Nanobody variants against the CheW-like domain of CheAY

A binding site made mostly of beta strands poses a mixed chemical problem. Backbone groups need hydrogen-bond partners, nonpolar side chains need cover, and the charged residues among them are costly to take out of water. A nanobody faces all of these demands on the CheW-like domain of the sensor histidine kinase CheAY from Helicobacter pylori. All structures here are computed, and each outcome reflects a prediction about the interface, not a measurement of affinity.

Target sequence: IIQALLVGVQEEYYAIPLSSVLETVRISQDEIYTVDGKSVLRLRDEVLSLVRLSDIFKVDAILESNSDVYVVIIGLADQKIGVIVDYLIGQEEVVIKSLGYYLKNTRGIAGATVRGDGKITLIVDVGAMMDMAKS

Starting nanobody sequence: AVQLQASGGGFVQPGGSLRLSCAASGFTVSDYHMNWFRQAPGKEREFVSEIIWGDGSTYYADSVKGRFTISRDNSKNTVYLQMNSLRAEDTATYYCAKPDYRSGGKGRYDYWGQGTQVTVSS

The predicted pose of the binder on its target:
Amino acid sequence: IIQALLVGVQEEYYAIPLSSVLETVRISQDEIYTVDGKSVLRLRDEVLSLVRLSDIFKVDAILESNSDVYVVIIGLADQKIGVIVDYLIGQEEVVIKSLGYYLKNTRGIAGATVRGDGKITLIVDVGAMMDMAKS
Amino acid sequence: AVQLQASGGGFVQPGGSLRLSCAASGFTVSDYHMNWFRQAPGKEREFVSEIIWGDGSTYYADSVKGRFTISRDNSKNTVYLQMNSLRAEDTATYYCAKPDYRSGGKGRYDYWGQGTQVTVSS
Repeated sequence: IIQALLVGVQEEYYAIPLSSVLETVRISQDEIYTVDGKSVLRLRDEVLSLVRLSDIFKVDAILESNSDVYVVIIGLADQKIGVIVDYLIGQEEVVIKSLGYYLKNTRGIAGATVRGDGKITLIVDVGAMMDMAKS
Repeated sequence: AVQLQASGGGFVQPGGSLRLSCAASGFTVSDYHMNWFRQAPGKEREFVSEIIWGDGSTYYADSVKGRFTISRDNSKNTVYLQMNSLRAEDTATYYCAKPDYRSGGKGRYDYWGQGTQVTVSS
């Protein structure tokens, strides 16, 4: 059982371990800059690397033409990244279930929990997600 | 069961103030991203304000910035919308909303309170 921040991309939901979440912000898409081909955000005089959760897990998502997005700032050791998501749900206790052999080896996934409709919400592995975001 | 009960609407003159309340049961409001939306007849529902889980950072639509304030009282499990300097264009049914992931439903906000009517007229 862990505390997690639930977020959404299109109709898919993901759980980010709450211990890795530093803060969440809502920003305008105009606040996202490109530096050397990478998306960044200036937040309180810091420059933060951004990645889209859909890009990390290769989810085909079509974002609406809204001007605002949500950024979940996650940290591990002295490193931070911002993760762009479509929806911010909230904090919940989640029960981690084993994924079985085939899903256990999927990079970026630490486990799963079951939704009320029987679908699986994937619990992200923050360390692996940060490594994948560097490529 | 999740329930949201919005109240505090009414008839008010331009320039006046109202405070809307959204009493919640079945969940803790500070754990969730909570919103106010409004809908005037013949128009689409539009975003008004939100308060983010945990630290309670707040955000507003441009049309209400500086006039409306969202807040919450965790001891009463209630979200508020203080509306000042009301204008005729603020006339609408106001809804509070909670996101829901457990039902597998579409849309970001599956739990809506019953709306409360705000009418601003001279």

Numbering runs sequentially along each chain and follows no antibody scheme. Every change is in the binder. Each candidate is built from and compared with the reference, meaning the best design so far, which at first is the starting nanobody.

What happens with E50I in CDR2 and R108T in CDR3?

Result: Predicted binding is greatly reduced. In the reference, binder E50 forms a salt bridge with target R26 and a hydrogen bond with target Y70, while binder R108 rests against target Y87. Isoleucine can make neither polar interaction, and threonine has much less reach than arginine. Either loss could matter, but the candidate cannot be placed reliably on the target, so its contacts are unknown. Both changes are dropped.

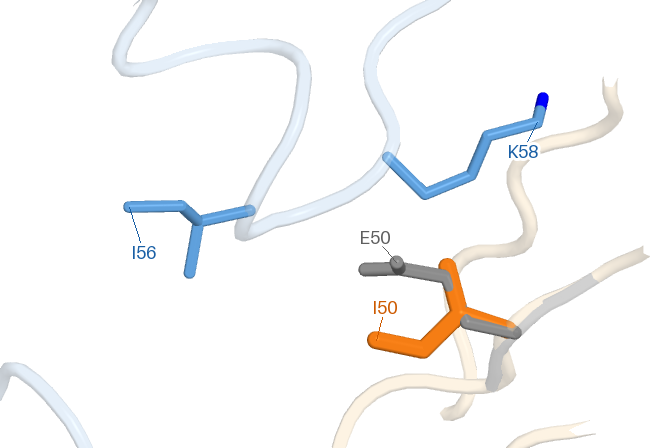
E50I is shown with the reference binder overlaid on the candidate's pose, the old side chain in gray, the new one in orange and target I56 and K58 in blue. In every panel, a dashed line is a polar contact in that particular model; the text follows the consensus of the predictions, so the two can differ.

How does the binder respond to P99L and G105N, both in CDR3?

Result: The pair is predicted to diminish binding. Leucine lies against target I89 as proline does, and N105 makes fuller contact with target Y13 than glycine. Some contacts appear elsewhere, but binder Y101 loses its hydrogen bond and packing with target E92. Proline restricts the backbone and glycine frees it, so replacing them may disturb the shape of the loop. The reference stays.

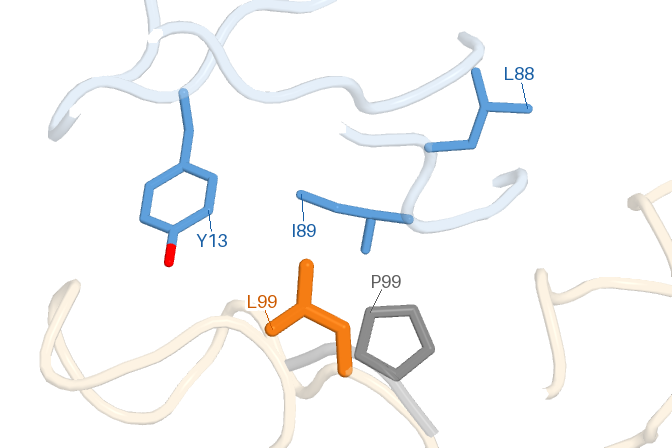
P99L is shown with target Y13, L88 and I89.

What follows from D31N in CDR1 together with Y101F in CDR3?

Result: Predicted binding is improved. Binder residue 31 loses its negative charge but keeps its backbone hydrogen bond with target Q91. Binder F101 still sits against target L6, Y13, I89 and R115, although the hydrogen bonds to target E92 and R115 disappear. These contacts do not explain the gain. Removing a charge or a hydroxyl may lower the cost of shedding water, but neither change can be credited alone. Both enter the reference.

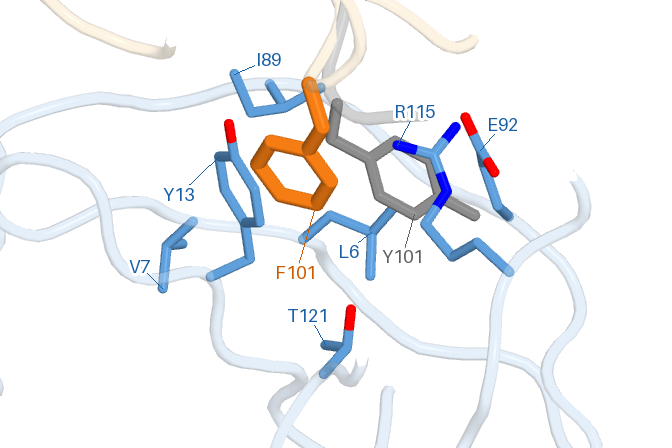
Y101F is shown among target residues including L6, Y13, I89, E92 and R115.

Do the neighboring CDR3 changes G105S and K106G make a difference?

Result: Predicted binding is essentially unchanged. Binder residue 105 only grazes the target before and after. Removing the lysine side chain ends its contact with target E11, while binder F47 and I52 gain packing elsewhere. The lysine contact thus seems dispensable or easily offset. Neither change is kept.

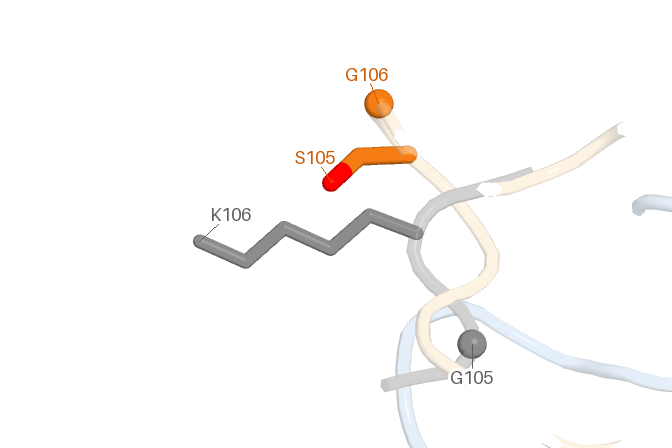
G105S and K106G are shown with the reference binder overlaid on the candidate's pose and no target residue near enough to draw.

What is the effect of I52L in CDR2 combined with G107Y in CDR3?

Result: The candidate is predicted to bind about as well as the reference. Leucine settles against target L88, which isoleucine only brushes. Binder residue 107 hydrogen-bonds to target Y87 through its backbone, and that bond survives the much larger side chain. Gains and losses elsewhere may cancel, as when binder W53 trades a hydrogen bond with target Q91 for one with target T24. The reference stays.

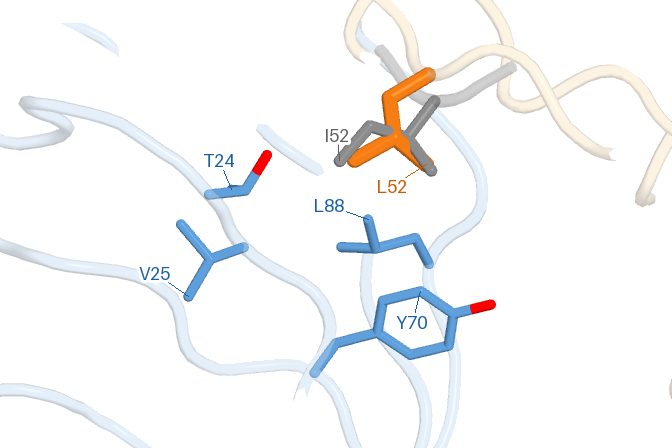
I52L is shown with target T24, V25, Y70 and L88.

How does a candidate with P99V and G107R in CDR3 fare?

Result: These changes are predicted to diminish binding sharply. In the reference, binder P99 covers target I89 and the backbone of binder G107 bonds to target Y87. No dependable arrangement emerges for the candidate. Since tyrosine is tolerated at 107 in the previous candidate, losing glycine is an unlikely explanation by itself. The missing proline or the added positive charge could be responsible, and both changes are discarded.

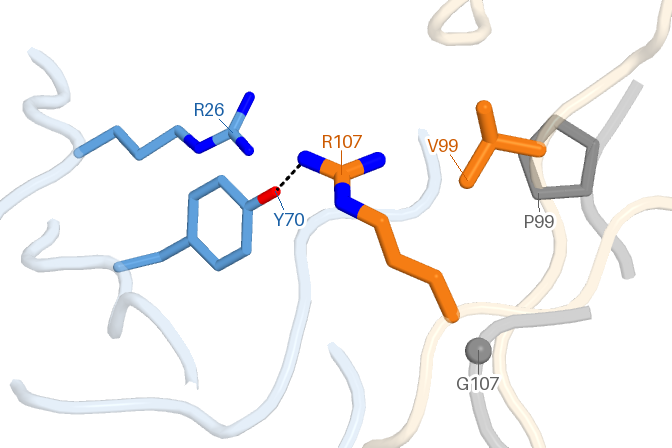
P99V and G107R are shown with target R26 and Y70, with the reference binder overlaid on the candidate's pose.

What does H33V in CDR1 do on its own?

Result: This single change is predicted to boost binding. Valine gives up histidine's hydrogen bond and packing with target Y70, but retains the contact with target L88 and the backbone hydrogen bond with target I89. Binder framework residue F47 also regains contact with target R26. A smaller side chain may fit more easily beside the paired backbones, which would outweigh the lost hydrogen bond. V33 joins the reference.

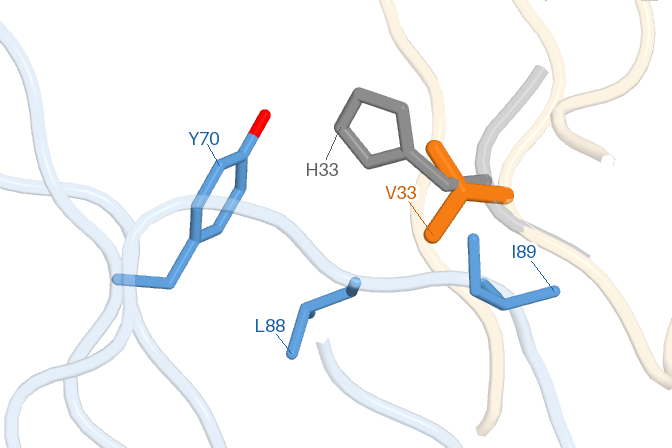
H33V is shown with target Y70, L88 and I89.

What if V33N is paired with F101Y, which restores the CDR3 tyrosine?

Result: Predicted binding stays about level. Asparagine, though polar, preserves valine's contacts with target L88 and I89. Tyrosine adds a hydrogen bond to target E92, and binder R102 forms a salt bridge with the same glutamate, but binder D100 loses its salt bridge with target R115. The loop appears to exchange one polar network for another of similar worth. The reference stays.

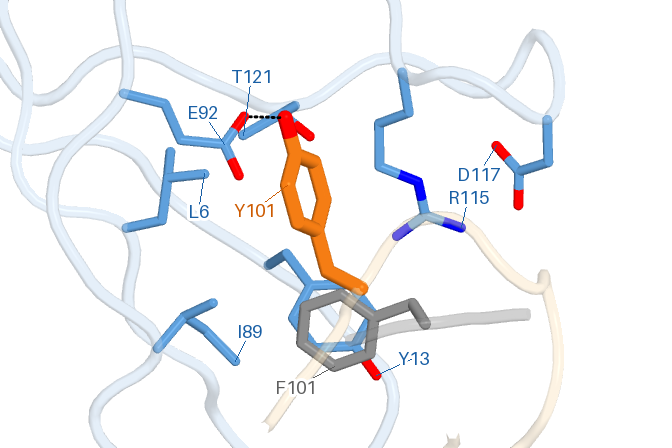
F101Y is shown among target residues including L6, Y13, E92, R115 and D117.

And what does F101Y do alone?

Result: Predicted binding is again about the same. Tyrosine keeps the ring's contacts with target Y13 and I89 and hydrogen-bonds to target E92 and R115, while the bridge from binder D100 to target R115 is again lost. The hydroxyl brings no net benefit here. This hints that D31N contributes to the earlier gain, although residue 33 differs between the two comparisons. F101 remains.

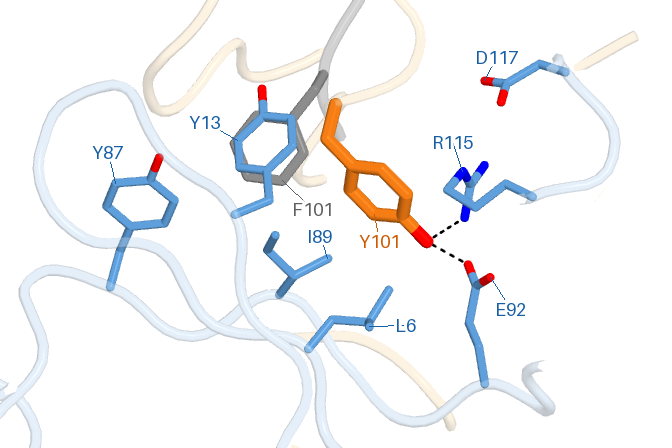
F101Y is shown with target residues including Y13, Y87, I89, E92 and R115.

How does F101Y fare when P99R accompanies it in CDR3?

Result: Predicted binding is reduced. Arginine lies against target Y87 instead of proline's partner, target I89, and binder R108 loses its own contact with Y87. Binder Y101 hydrogen-bonds to target E92 and R115 as before. Because F101Y alone is neutral, P99R is the likely cause, perhaps by reshaping the loop and displacing R108. Neither change is carried forward.

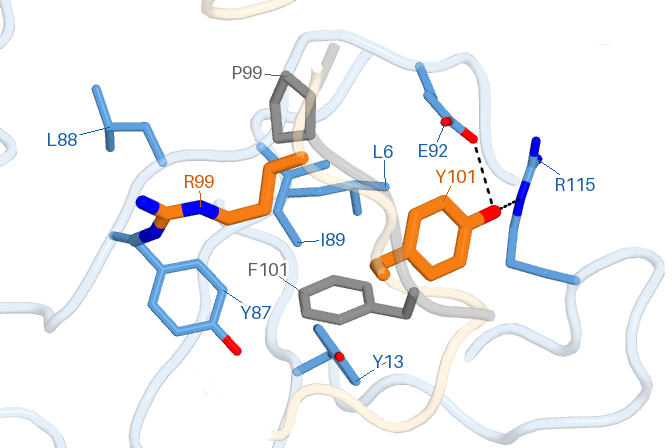
P99R and F101Y are shown with target residues including Y13, Y87, I89, E92 and R115.

What comes of combining V33N in CDR1 with I52L in CDR2?

Result: Together they are predicted to boost binding. Binder N33 keeps the backbone bond to target I89 but no longer leans on target L88, and binder L52 makes only glancing contacts. Its neighbor W53 now reaches L88 and hydrogen-bonds to target T24, so the pair may help the tryptophan seat itself. Each change also appears in an earlier neutral candidate, which suggests that their value depends on context. Both enter the reference.

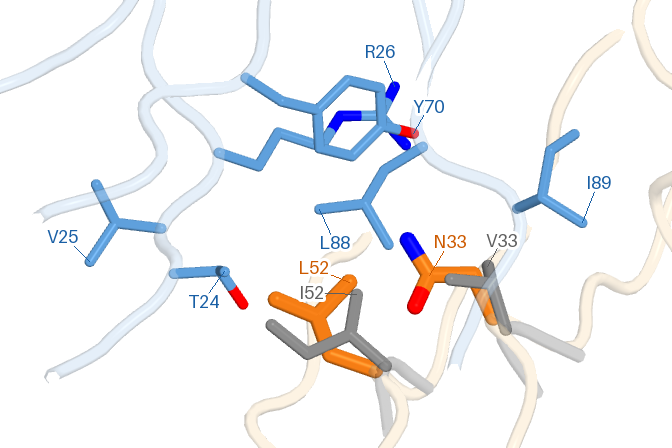
V33N and I52L are shown with target T24, V25, R26, Y70, L88 and I89.

What happens when two tyrosines are replaced, through Y59L in CDR2 and Y109G in CDR3?

Result: Predicted binding is severely reduced. In the reference, binder Y59 lies along target R26 and hydrogen-bonds to its backbone, whereas binder Y109 hardly meets target Y70. Leucine has neither the flat ring nor the hydroxyl suited to the first role, and glycine could loosen the base of CDR3. The candidate's modelled position is too uncertain to tell these explanations apart. Both tyrosines stay.

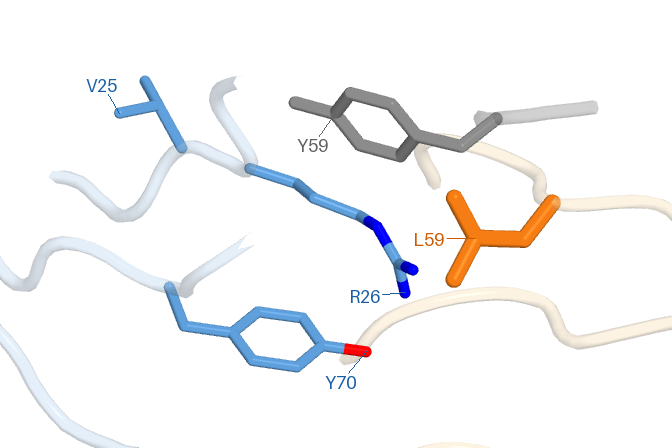
Y59L is shown with target V25, R26 and Y70.

How do S103D and R108V, which make CDR3 more negative, affect the design?

Result: There is little change in predicted binding. Binder D103 gains a salt bridge with target K119, which serine only skims, but also approaches the like charge of target E11. Attraction and repulsion may cancel. Valine maintains arginine's contact with target Y87, suggesting that this contact needs no positive charge. The reference stays.

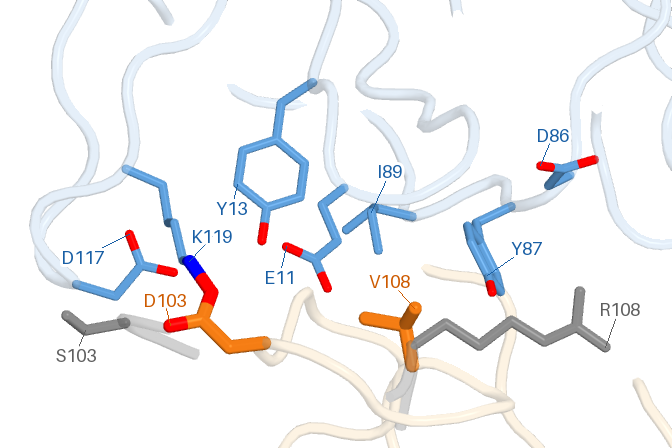
S103D and R108V are shown with target residues including E11, Y87, D117 and K119.

Where do F101G and R108K in CDR3 leave the design?

Result: Predicted binding is roughly unchanged. Lysine takes over the contact with target Y87. Glycine gives up the ring's packing against target Y13, I89 and R115, but its backbone hydrogen-bonds to Y13. Binder D100 adds a backbone bond to R115, and binder R102 forms a salt bridge with target D117. These polar contacts plausibly compensate for the missing ring. Neither change is adopted.

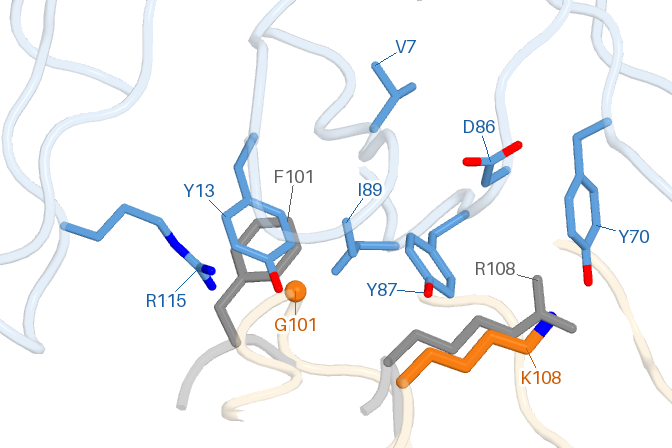
F101G and R108K are shown with target residues including Y13, Y87, I89 and R115.

What is the outcome of W53P in CDR2 with R102K in CDR3?

Result: The pair is predicted to diminish binding. Binder W53 spans target L5, L18, V21, T24, L88 and Q91, whereas proline reaches only Q91. Binder K102 lacks the backbone hydrogen bond that R102 makes with target Y13, and the bridge from binder D100 to target R115 also goes. Uncovering the largely nonpolar patch beneath the tryptophan is a likely cost, though the two changes are not tested separately. Both are rejected.

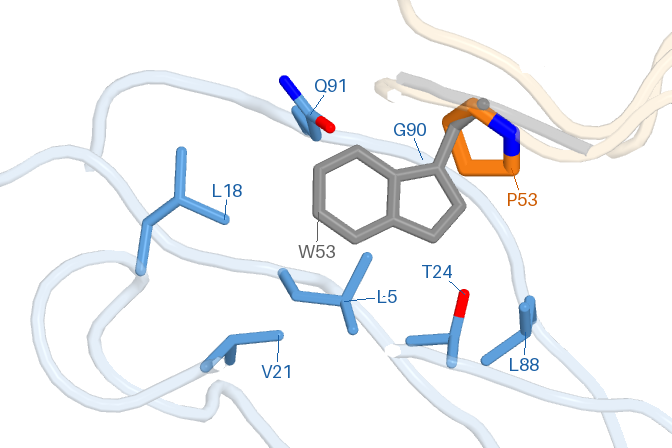
W53P is shown with target L5, L18, V21, T24, L88, G90 and Q91.

The best design of the series is the reference established by V33N and I52L. It differs from the start by D31N, H33N, I52L and Y101F. Its predicted binding is greatly improved over the start, and its interface is modelled with confidence.

Final nanobody sequence: AVQLQASGGGFVQPGGSLRLSCAASGFTVSNYNMNWFRQAPGKEREFVSEILWGDGSTYYADSVKGRFTISRDNSKNTVYLQMNSLRAEDTATYYCAKPDFRSGGKGRYDYWGQGTQVTVSS

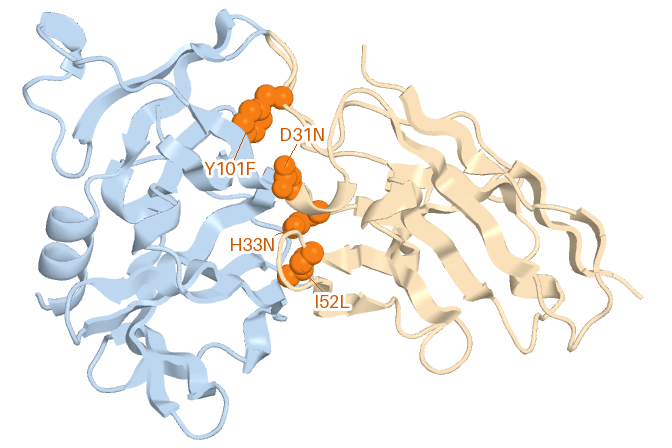
The final complex is shown with the target in pale blue, the binder in pale orange and the side chains that differ from the start as orange spheres.

For this target, the predictions favor a binder whose CDR1 backbone pairs with the target strand at I89 and Q91, with binder Y32 bonding to target E92. Neutral asparagine suits binder position 31, and position 33 does better with valine than histidine, and better still with asparagine when leucine occupies 52. The favored designs place a large aromatic residue, W53, over target L5, L18 and V21. They also surround target R26 with the acidic E50 and the aromatic F47 and Y59, and keep P99 against target I89.

The rest of CDR3 allows more variety. Position 101 accepts phenylalanine, tyrosine or, in one pairing, glycine, and position 108 can meet target Y87 with arginine, lysine or valine. Extra hydrogen bonds and salt bridges in this loop do not reliably improve predicted binding. Although the evidence comes from paired changes, the predictions argue against replacing binder E50, W53 or Y59, and most consistently against replacing P99.